# A nanobody against the heme-degrading monooxygenase HmoA

The surface of HmoA covered by this nanobody was built from several β-strands, the helices beside them and a long, lysine-rich loop. It mixed aromatic and aliphatic side chains with many basic ones. In the starting complex, CDR1 and CDR2 met the helices and strands, CDR3 reached across all three elements, and part of the framework lay against the loop. Every structure and outcome here is an in silico prediction, with binding judged from a model's assessment of the interface and never measured.

Target sequence: MFVQLRKMTVKEGFADKVIERFSAEGIIEKQEGLIDVTVLEKNVRRGDEEVVVMIRWESEDHWKQWEKSDAHIAGHKANKGKPKPDYLISTEVSMYHVRAVKQGTYNQ

Starting nanobody: EVQLLESGGGLVQPGGSLRLSCAASLFTLSDVFSSWVRQAPGKGPEWVSGITGRGGNTFYADSVKGRFTISRDNSKNTLYLQMNSLRAEDTAVYYCAKDDNDMGDGDFDYRGQGTLVTVSS

Modelled complex:
Amino acid sequence: MFVQLRKMTVKEGFADKVIERFSAEGIIEKQEGLIDVTVLEKNVRRGDEEVVVMIRWESEDHWKQWEKSDAHIAGHKANKGKPKPDYLISTEVSMYHVRAVKQGTYNQ
Amino acid sequence: EVQLLESGGGLVQPGGSLRLSCAASLFTLSDVFSSWVRQAPGKGPEWVSGITGRGGNTFYADSVKGRFTISRDNSKNTLYLQMNSLRAEDTAVYYCAKDDNDMGDGDFDYRGQGTLVTVSS
Repeated sequence: MFVQLRKMTVKEGFADKVIERFSAEGIIEKQEGLIDVTVLEKNVRRGDEEVVVMIRWESEDHWKQWEKSDAHIAGHKANKGKPKPDYLISTEVSMYHVRAVKQGTYNQ
Repeated sequence: EVQLLESGGGLVQPGGSLRLSCAASLFTLSDVFSSWVRQAPGKGPEWVSGITGRGGNTFYADSVKGRFTISRDNSKNTLYLQMNSLRAEDTAVYYCAKDDNDMGDGDFDYRGQGTLVTVSS
């Protein structure tokens, strides 16, 4: 199991814009080996906000096939020089191999 | 603040060459899909070339294939476009753009201020 985390730091009040974008139905959910996409918002009271998108794949090879696929690239080709959004402070991407999963068992 | 700064534009004769640069700050180019996009006077924007993040796979519009080469220097966090065999129709403002939406629905794009390329006799 292979996981990509995309961490986005945004100006106060703008996390919902990022959450809405990454929560919308897309094409990645239809890809072979995609397990799920989870959108996380950091629990803060004020100041800069943070959204993490967790993308789980059955394997690293499934993610590699997605990254170079025509379906993935077609969306990027459609993008055209829009102005940079002023609310995005930073993006950080990290890749992980899953080494263990412990299941909750309370209702089993 | 996330920033993209294009440079290297100028006046060149048909058949000439230019190399464009795009310096990125506050994000890592190898984490995102990066593109060159151009806008000719009086026309809409046209996607020119792109490179994937970690995989580094390159893609080109048919209008530039075989003449332009996209590349990236990760140690300098800089994107390049080598433009050879330039034609009058390549005259445009060239923008460096990034897209951090790795989900393939492609509607969240950032660009710099652009650099002007003029191809004229």

Residues are numbered sequentially along each chain, without an antibody numbering scheme. Each step made one mutation in the template, meaning the best design up to that point.

## The lysine-rich loop and the helical surfaces

The first step, Y110M in CDR3, left predicted binding unchanged. The tyrosine had rested against Lys84, Pro85 and Leu88 in the target's loop, and methionine kept only Lys84. Contacts gained elsewhere, including binder Asp109 with target Lys82, may have offset the loss. The starting design remained the template.

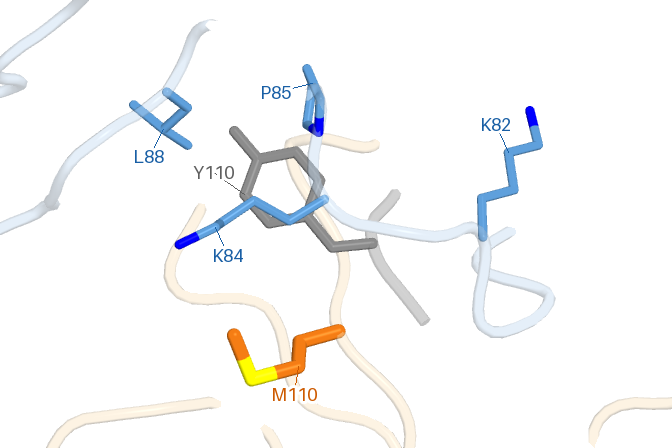
Y110M beside target Lys82, Lys84, Pro85 and Leu88, with the old side chain in gray, the new one in orange and target residues in blue. The close-ups each come from a single predicted structure, whose polar contacts are dashed; the text follows the consensus of the predictions, so the two can differ.

D99M, also in CDR3, was predicted to be harmless, though no improvement, and was set aside. Methionine still lay against target His76 but gave up the aspartate's hydrogen bonds to His76 and Asn79. Those bonds were apparently dispensable, or were balanced by a new main-chain hydrogen bond between binder Asp109 and target Lys82.

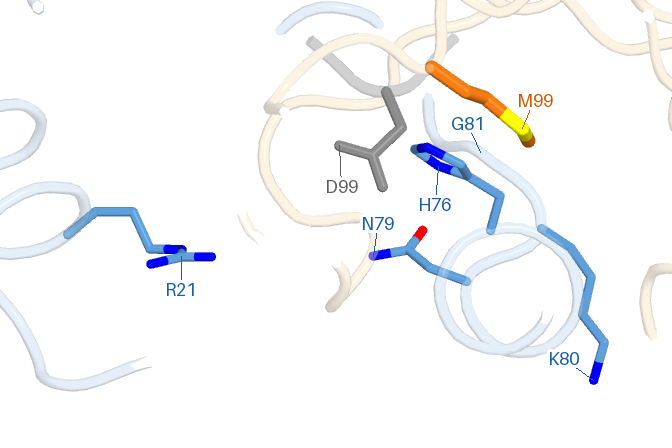
D99M with target His76, Asn79 and Lys80.

With F59L in CDR2, predicted binding was weaker, and the template kept its phenylalanine. The ring had leaned on Ile73 in a target helix. Leucine is also hydrophobic but may lack the reach or flat face needed there. The mutant could not be placed reliably on the target, so that remains an inference.

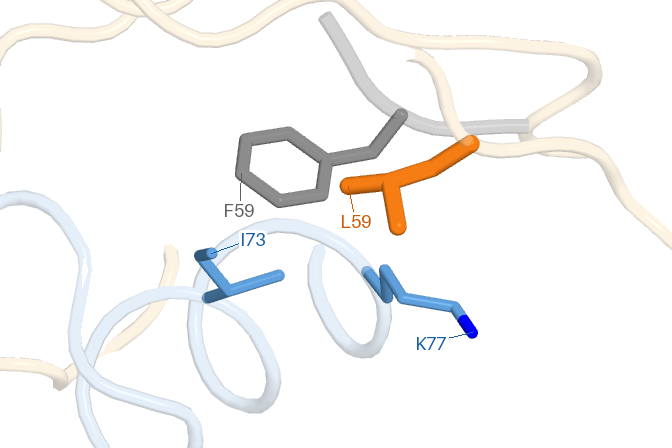
F59L near target Ile73 and Lys77.

Y110V made no appreciable difference to predicted affinity and was not retained. Like methionine, valine touched target Lys84 while letting go of Pro85 and Leu88. That so small a side chain would serve suggests that the tyrosine's broad footprint on the loop contributed little.

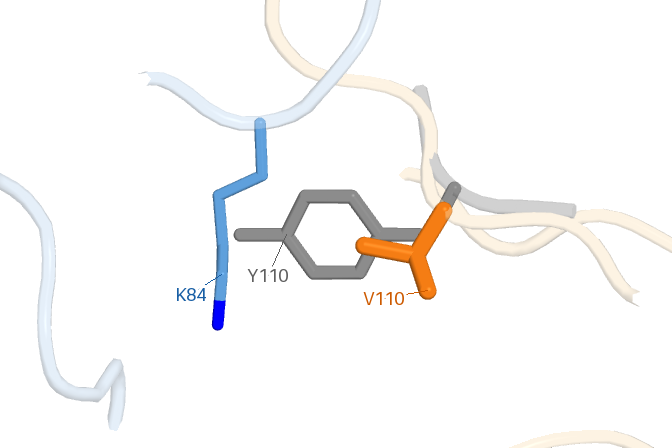
Y110V beside target Lys84, with the old binder superimposed on the new pose.

Predicted binding also held steady with D105T in CDR3, leaving the template as it was. The aspartate had only grazed target Arg21 and Gly26, and threonine merely brushed Arg21. An acid near an arginine can look important, but this one was probably too loosely engaged for its charge to matter.

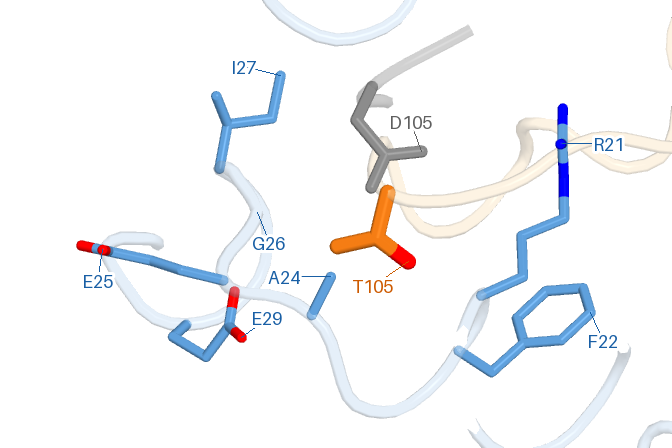
D105T with target Arg21, Gly26 and their neighbors.

T52K in CDR2 was predicted to be harmful and was dropped. Threonine had sat against target Glu67, whereas the lysine variant gave no dependable binding geometry. Although lysine might seem a natural partner for that glutamate, the target's next residue is Lys68. Repulsion or the difficulty of housing a long, charged side chain could explain the result.

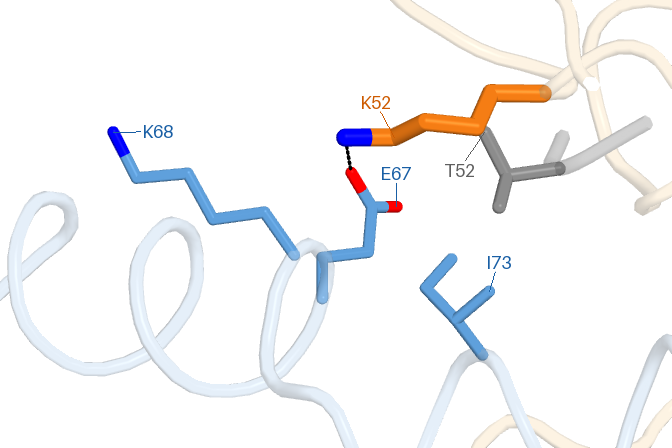
T52K facing target Glu67, Lys68 and Ile73.

D99Y neither raised nor lowered predicted affinity, so Asp99 stayed. The tyrosine lay against target His76 and Asn79 without reproducing the aspartate's hydrogen bonds, while binder Asp109 picked up a hydrogen bond to Asn79. Position 99 seemed able to trade polar interactions for simple surface contact.

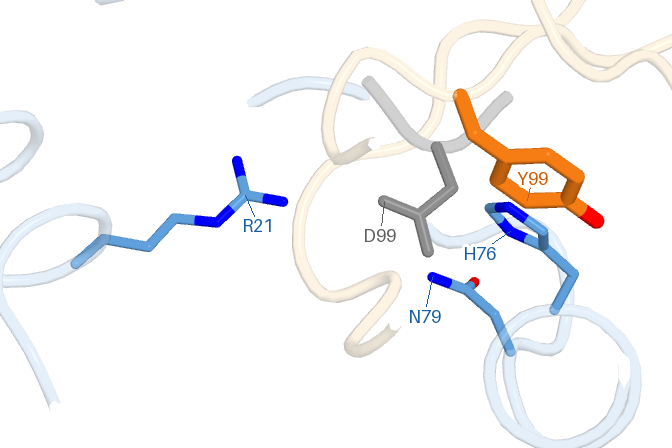
D99Y with target Arg21, His76 and Asn79.

Back in CDR2, F59Y was predicted to be neutral and was not carried forward. Tyrosine met target Ile73 just as phenylalanine had, and its hydroxyl found no new partner. Set beside the leucine result, this pointed to the aromatic ring as the useful feature at position 59.

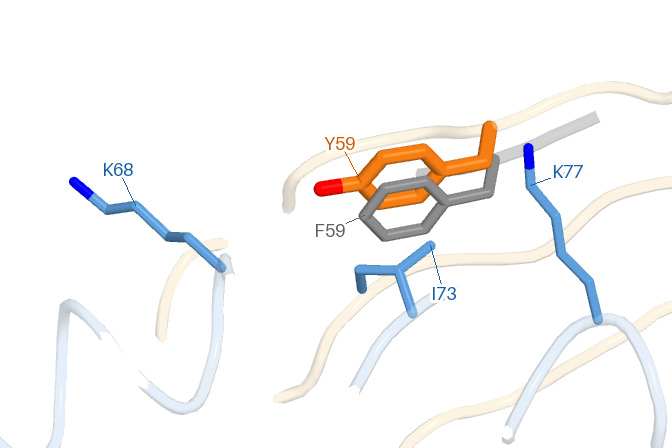
F59Y beside target Lys68, Ile73 and Lys77.

## Along the CDR3 footprint

After D105Q, predicted binding was much the same, and the template stood. The longer glutamine made a hydrogen bond to the backbone of target Ala24 and settled against Gly26, where aspartate had hardly made contact. Hydrogen bonds at the margin of an interface compete with water, which may be why this one brought no gain.

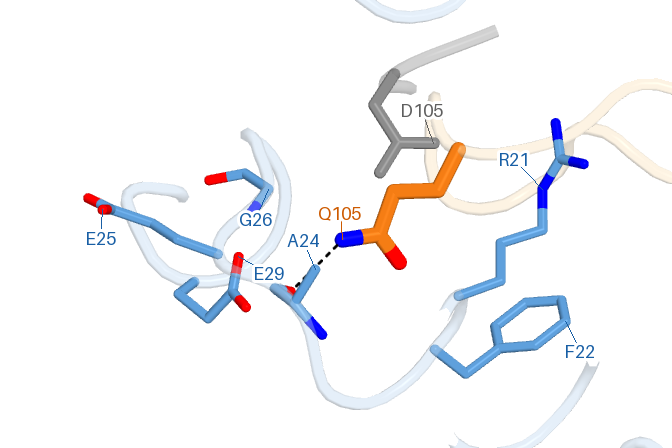
D105Q near target Arg21, Ala24 and Gly26.

D99W likewise left predicted affinity where it was and was passed over. Tryptophan retained the contact with target His76 and lost the hydrogen bonds to His76 and Asn79. Aspartate, methionine, tyrosine and tryptophan had all touched that histidine and fared alike, so the site appeared roomy and indifferent to the loss of charge.

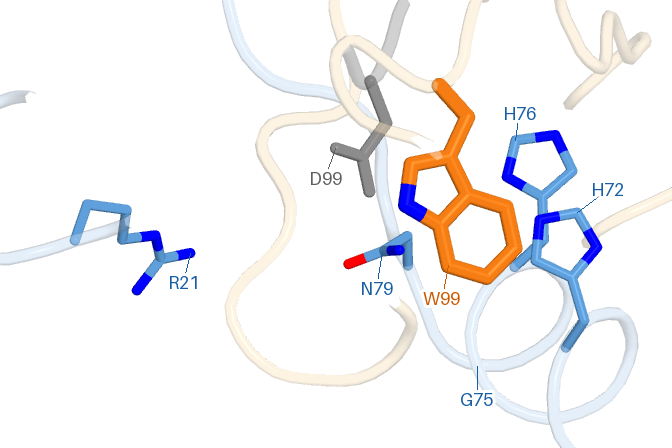
D99W among target His72, His76 and Asn79.

The next step, D109T, had no clear effect on predicted binding and was not adopted. The residue's contact shifted along the target's loop from Asn79 to Gly81. Farther off, binder Asp102 lost its hydrogen bond to target His72 and came against Gln4, a rearrangement that seemed to cost nothing overall.

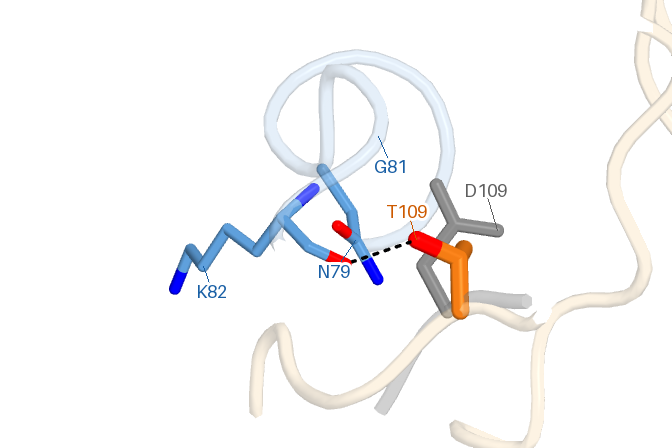
D109T with target Asn79, Gly81 and Lys82, the old binder overlaid on the new pose.

D102A was predicted to be harmless but did not displace the template. Alanine preserved the contact with target Arg6 and the main-chain hydrogen bond to Trp66, while the side-chain bond to His72 disappeared. The carboxylate may have mattered less than the path of the backbone, although a new salt bridge from binder Arg54 to target Glu60 could also have compensated.

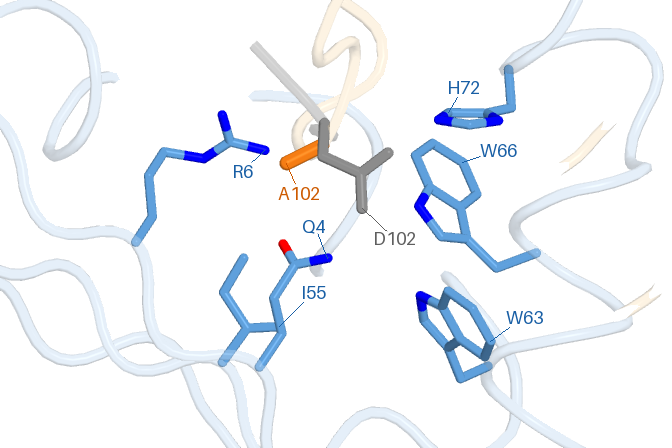
D102A surrounded by target Arg6, Trp63, Trp66 and His72.

## The target's Glu67 helix and Lys84 loop

With G55N in CDR2, predicted binding was unchanged, and glycine was kept. Its backbone had hydrogen-bonded to target Glu67. Asparagine bonded to the same glutamate through its side chain and also reached target Lys64. There was evidently room for a side chain here, but this neutral one offered no net advantage.

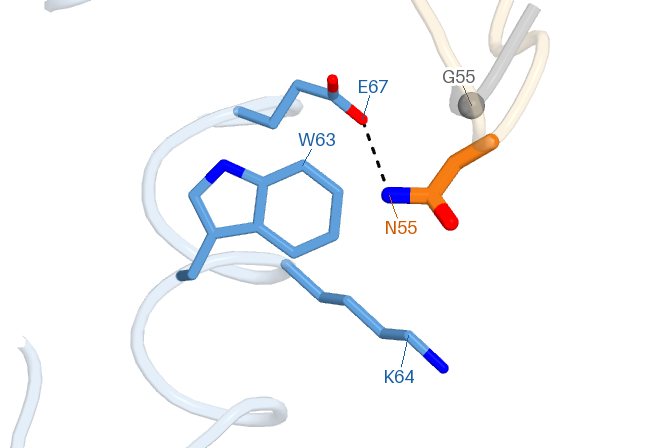
G55N beside target Trp63, Lys64 and Glu67.

Y110F in CDR3 came out level with the template in predicted affinity and went no further. Removing the hydroxyl left the ring touching target Lys84 but no longer Pro85 or Leu88, while several CDR2 residues gained contact with target Lys68. As with methionine and valine, the loss of the wider loop contact was tolerated.

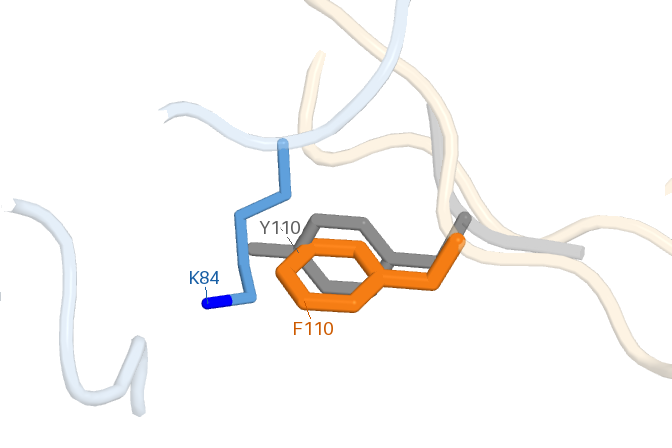
Y110F next to target Lys84, with the old binder aligned onto the new pose.

T52I was predicted to neither boost nor diminish binding, and Thr52 remained. Isoleucine kept the contact with target Glu67 and extended it to Lys68 and Ile73. The contacts do not explain why the added surface failed to help. Still, both β-branched, uncharged residues were accepted where lysine had not been.

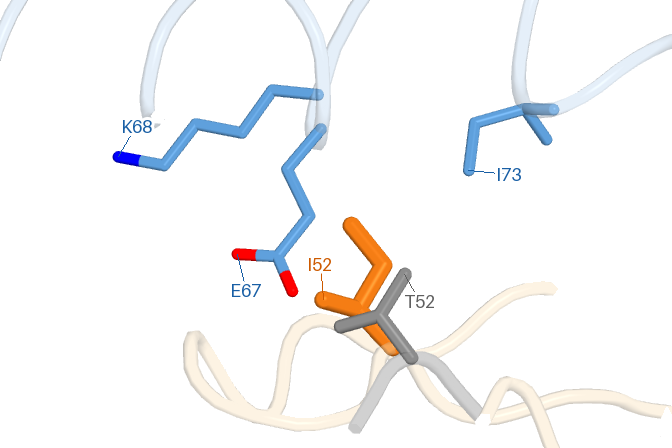
T52I against target Glu67, Lys68 and Ile73.

Predicted affinity rose sharply with G53A in CDR2, and this variant became the template. Glycine had only skimmed target Glu67. Alanine set its methyl group against target Trp63, and its backbone formed a hydrogen bond to Glu67. Nearby, binder Thr52 and Phe59 gained contact with target Lys68, and binder Phe33 with His72, although binder Asp102 lost its hydrogen bond to that histidine.

The methyl probably filled a small hydrophobic gap beside the tryptophan. Because alanine allows fewer backbone conformations than glycine, it may also have steadied CDR2 in a shape that suited the helix.

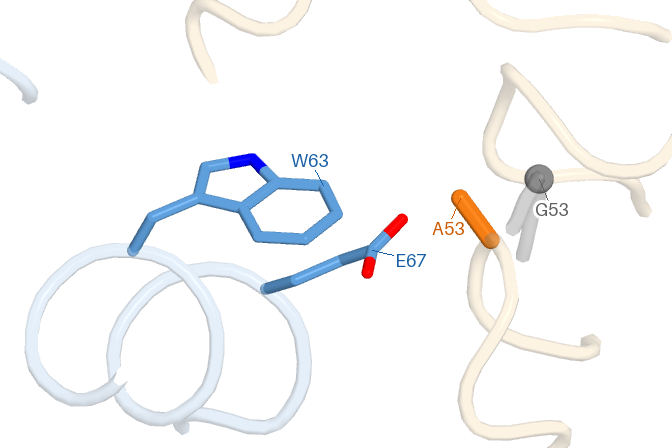
G53A with target Trp63 and Glu67.

## The helical face and the neighboring strands

F33K in CDR1, made on the Ala53 template, greatly reduced predicted binding and was rejected. The phenylalanine had nestled among target His72, Ile73 and His76, and no trustworthy arrangement of the complex emerged with lysine. Most likely, a flexible, charged chain could not replace a broad ring on that patch and would have been costly to shield from water.

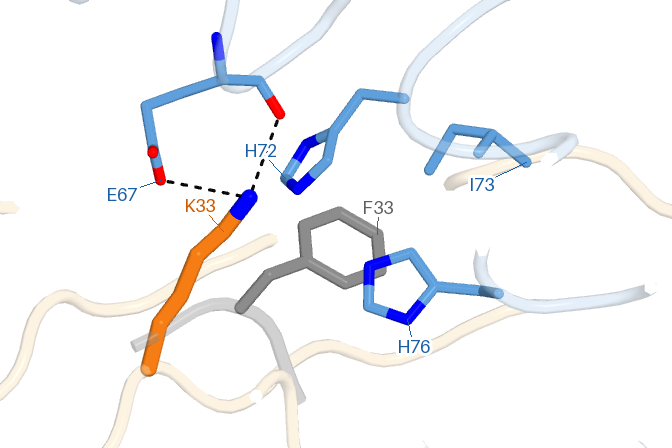
F33K facing target His72, Ile73 and His76.

G55E improved predicted binding and joined Ala53 in the template. In this background Gly55 had no consistent partner, whereas glutamate lay along target Lys64 and formed a salt bridge with it. Elsewhere, binder Asn57 met target Lys68, and binder Asp102 regained its hydrogen bond to His72 while losing a salt bridge to Arg6.

Charge complementarity is the likely explanation, since neutral asparagine had reached the same lysine without benefit. The comparison is imperfect, however, because asparagine was tried before Ala53 was present.

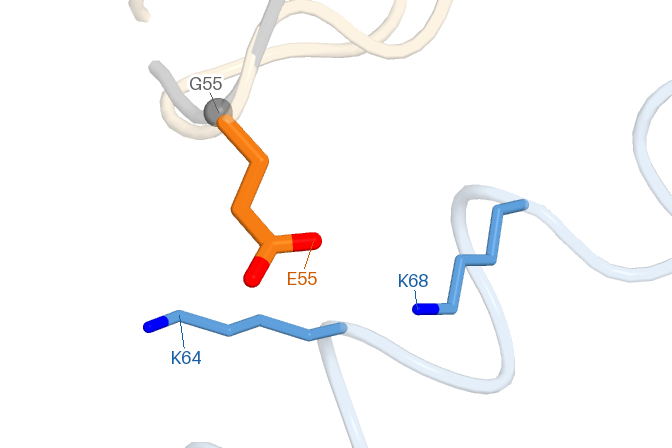
G55E near target Lys64 and Lys68.

Predicted binding was stronger with N101G in CDR3, and the mutation was kept. Asparagine had pressed against target Phe22, while glycine made only glancing contact with Arg6, Phe22 and Ile55. The adjacent binder Asp102 gained a side-chain hydrogen bond to target Trp66, and binder Met103 lost contact with target Val37. Glycine's own contacts do not account for the gain. It may have removed a polar amide from a hydrophobic spot, or let the loop bend so that Asp102 sat better.

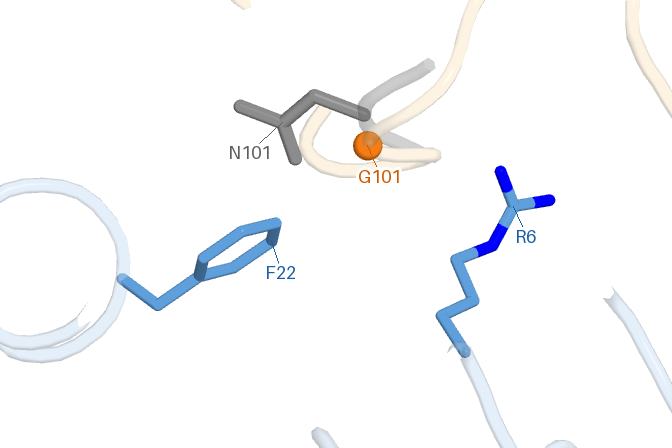
N101G beside target Arg6 and Phe22.

## The whole interface

The best design carried G53A, G55E and N101G. Its predicted binding was far stronger than that of the starting nanobody, and its interface was modelled with confidence.

Final nanobody: EVQLLESGGGLVQPGGSLRLSCAASLFTLSDVFSSWVRQAPGKGPEWVSGITAREGNTFYADSVKGRFTISRDNSKNTLYLQMNSLRAEDTAVYYCAKDDGDMGDGDFDYRGQGTLVTVSS

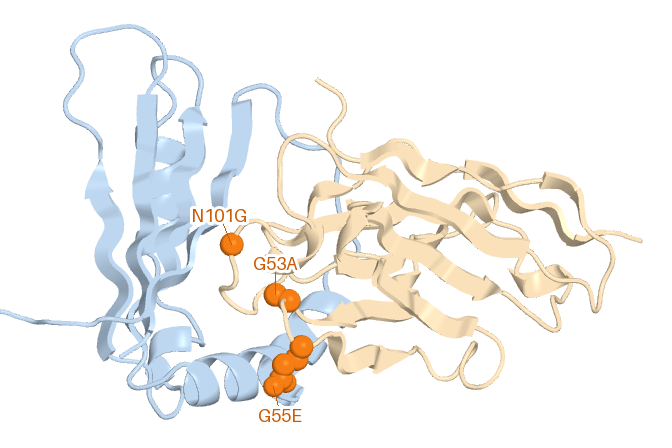
The final complex, with HmoA in pale blue, the nanobody in pale orange and the side chains that differ from the start as orange spheres.

Above all, the predictions favored a close fit to the target's helical stretch from Trp63 to His76. That meant alanine at binder position 53, against target Trp63, and an acidic side chain at 55, which in the final model formed salt bridges with target Lys64 and Lys68. It also meant aromatic rings at binder positions 33 and 59, both touching target Ile73, and an uncharged, β-branched residue at 52.

In CDR3, the predictions preferred glycine to asparagine at 101. Around it, binder Asp100 hydrogen-bonded to target Arg6 and Thr91, binder Met103 occupied the hydrophobic patch of target Phe22, Ile28 and Ile55, and binder Asp107 paired with target Arg21. Those binder residues were never mutated, so their importance is inferred from the structure alone. Positions 99, 102, 105, 109 and 110 accepted every replacement tried in the starting background, with no predicted gain.

The changes to avoid, by these predictions, were lysine at binder position 33 or 52 and loss of the ring at 59. The modelled surface favored a binder that kept its aromatics on the helices, fitted a small nonpolar group against target Trp63 and offered a negative charge to the lysines beside it.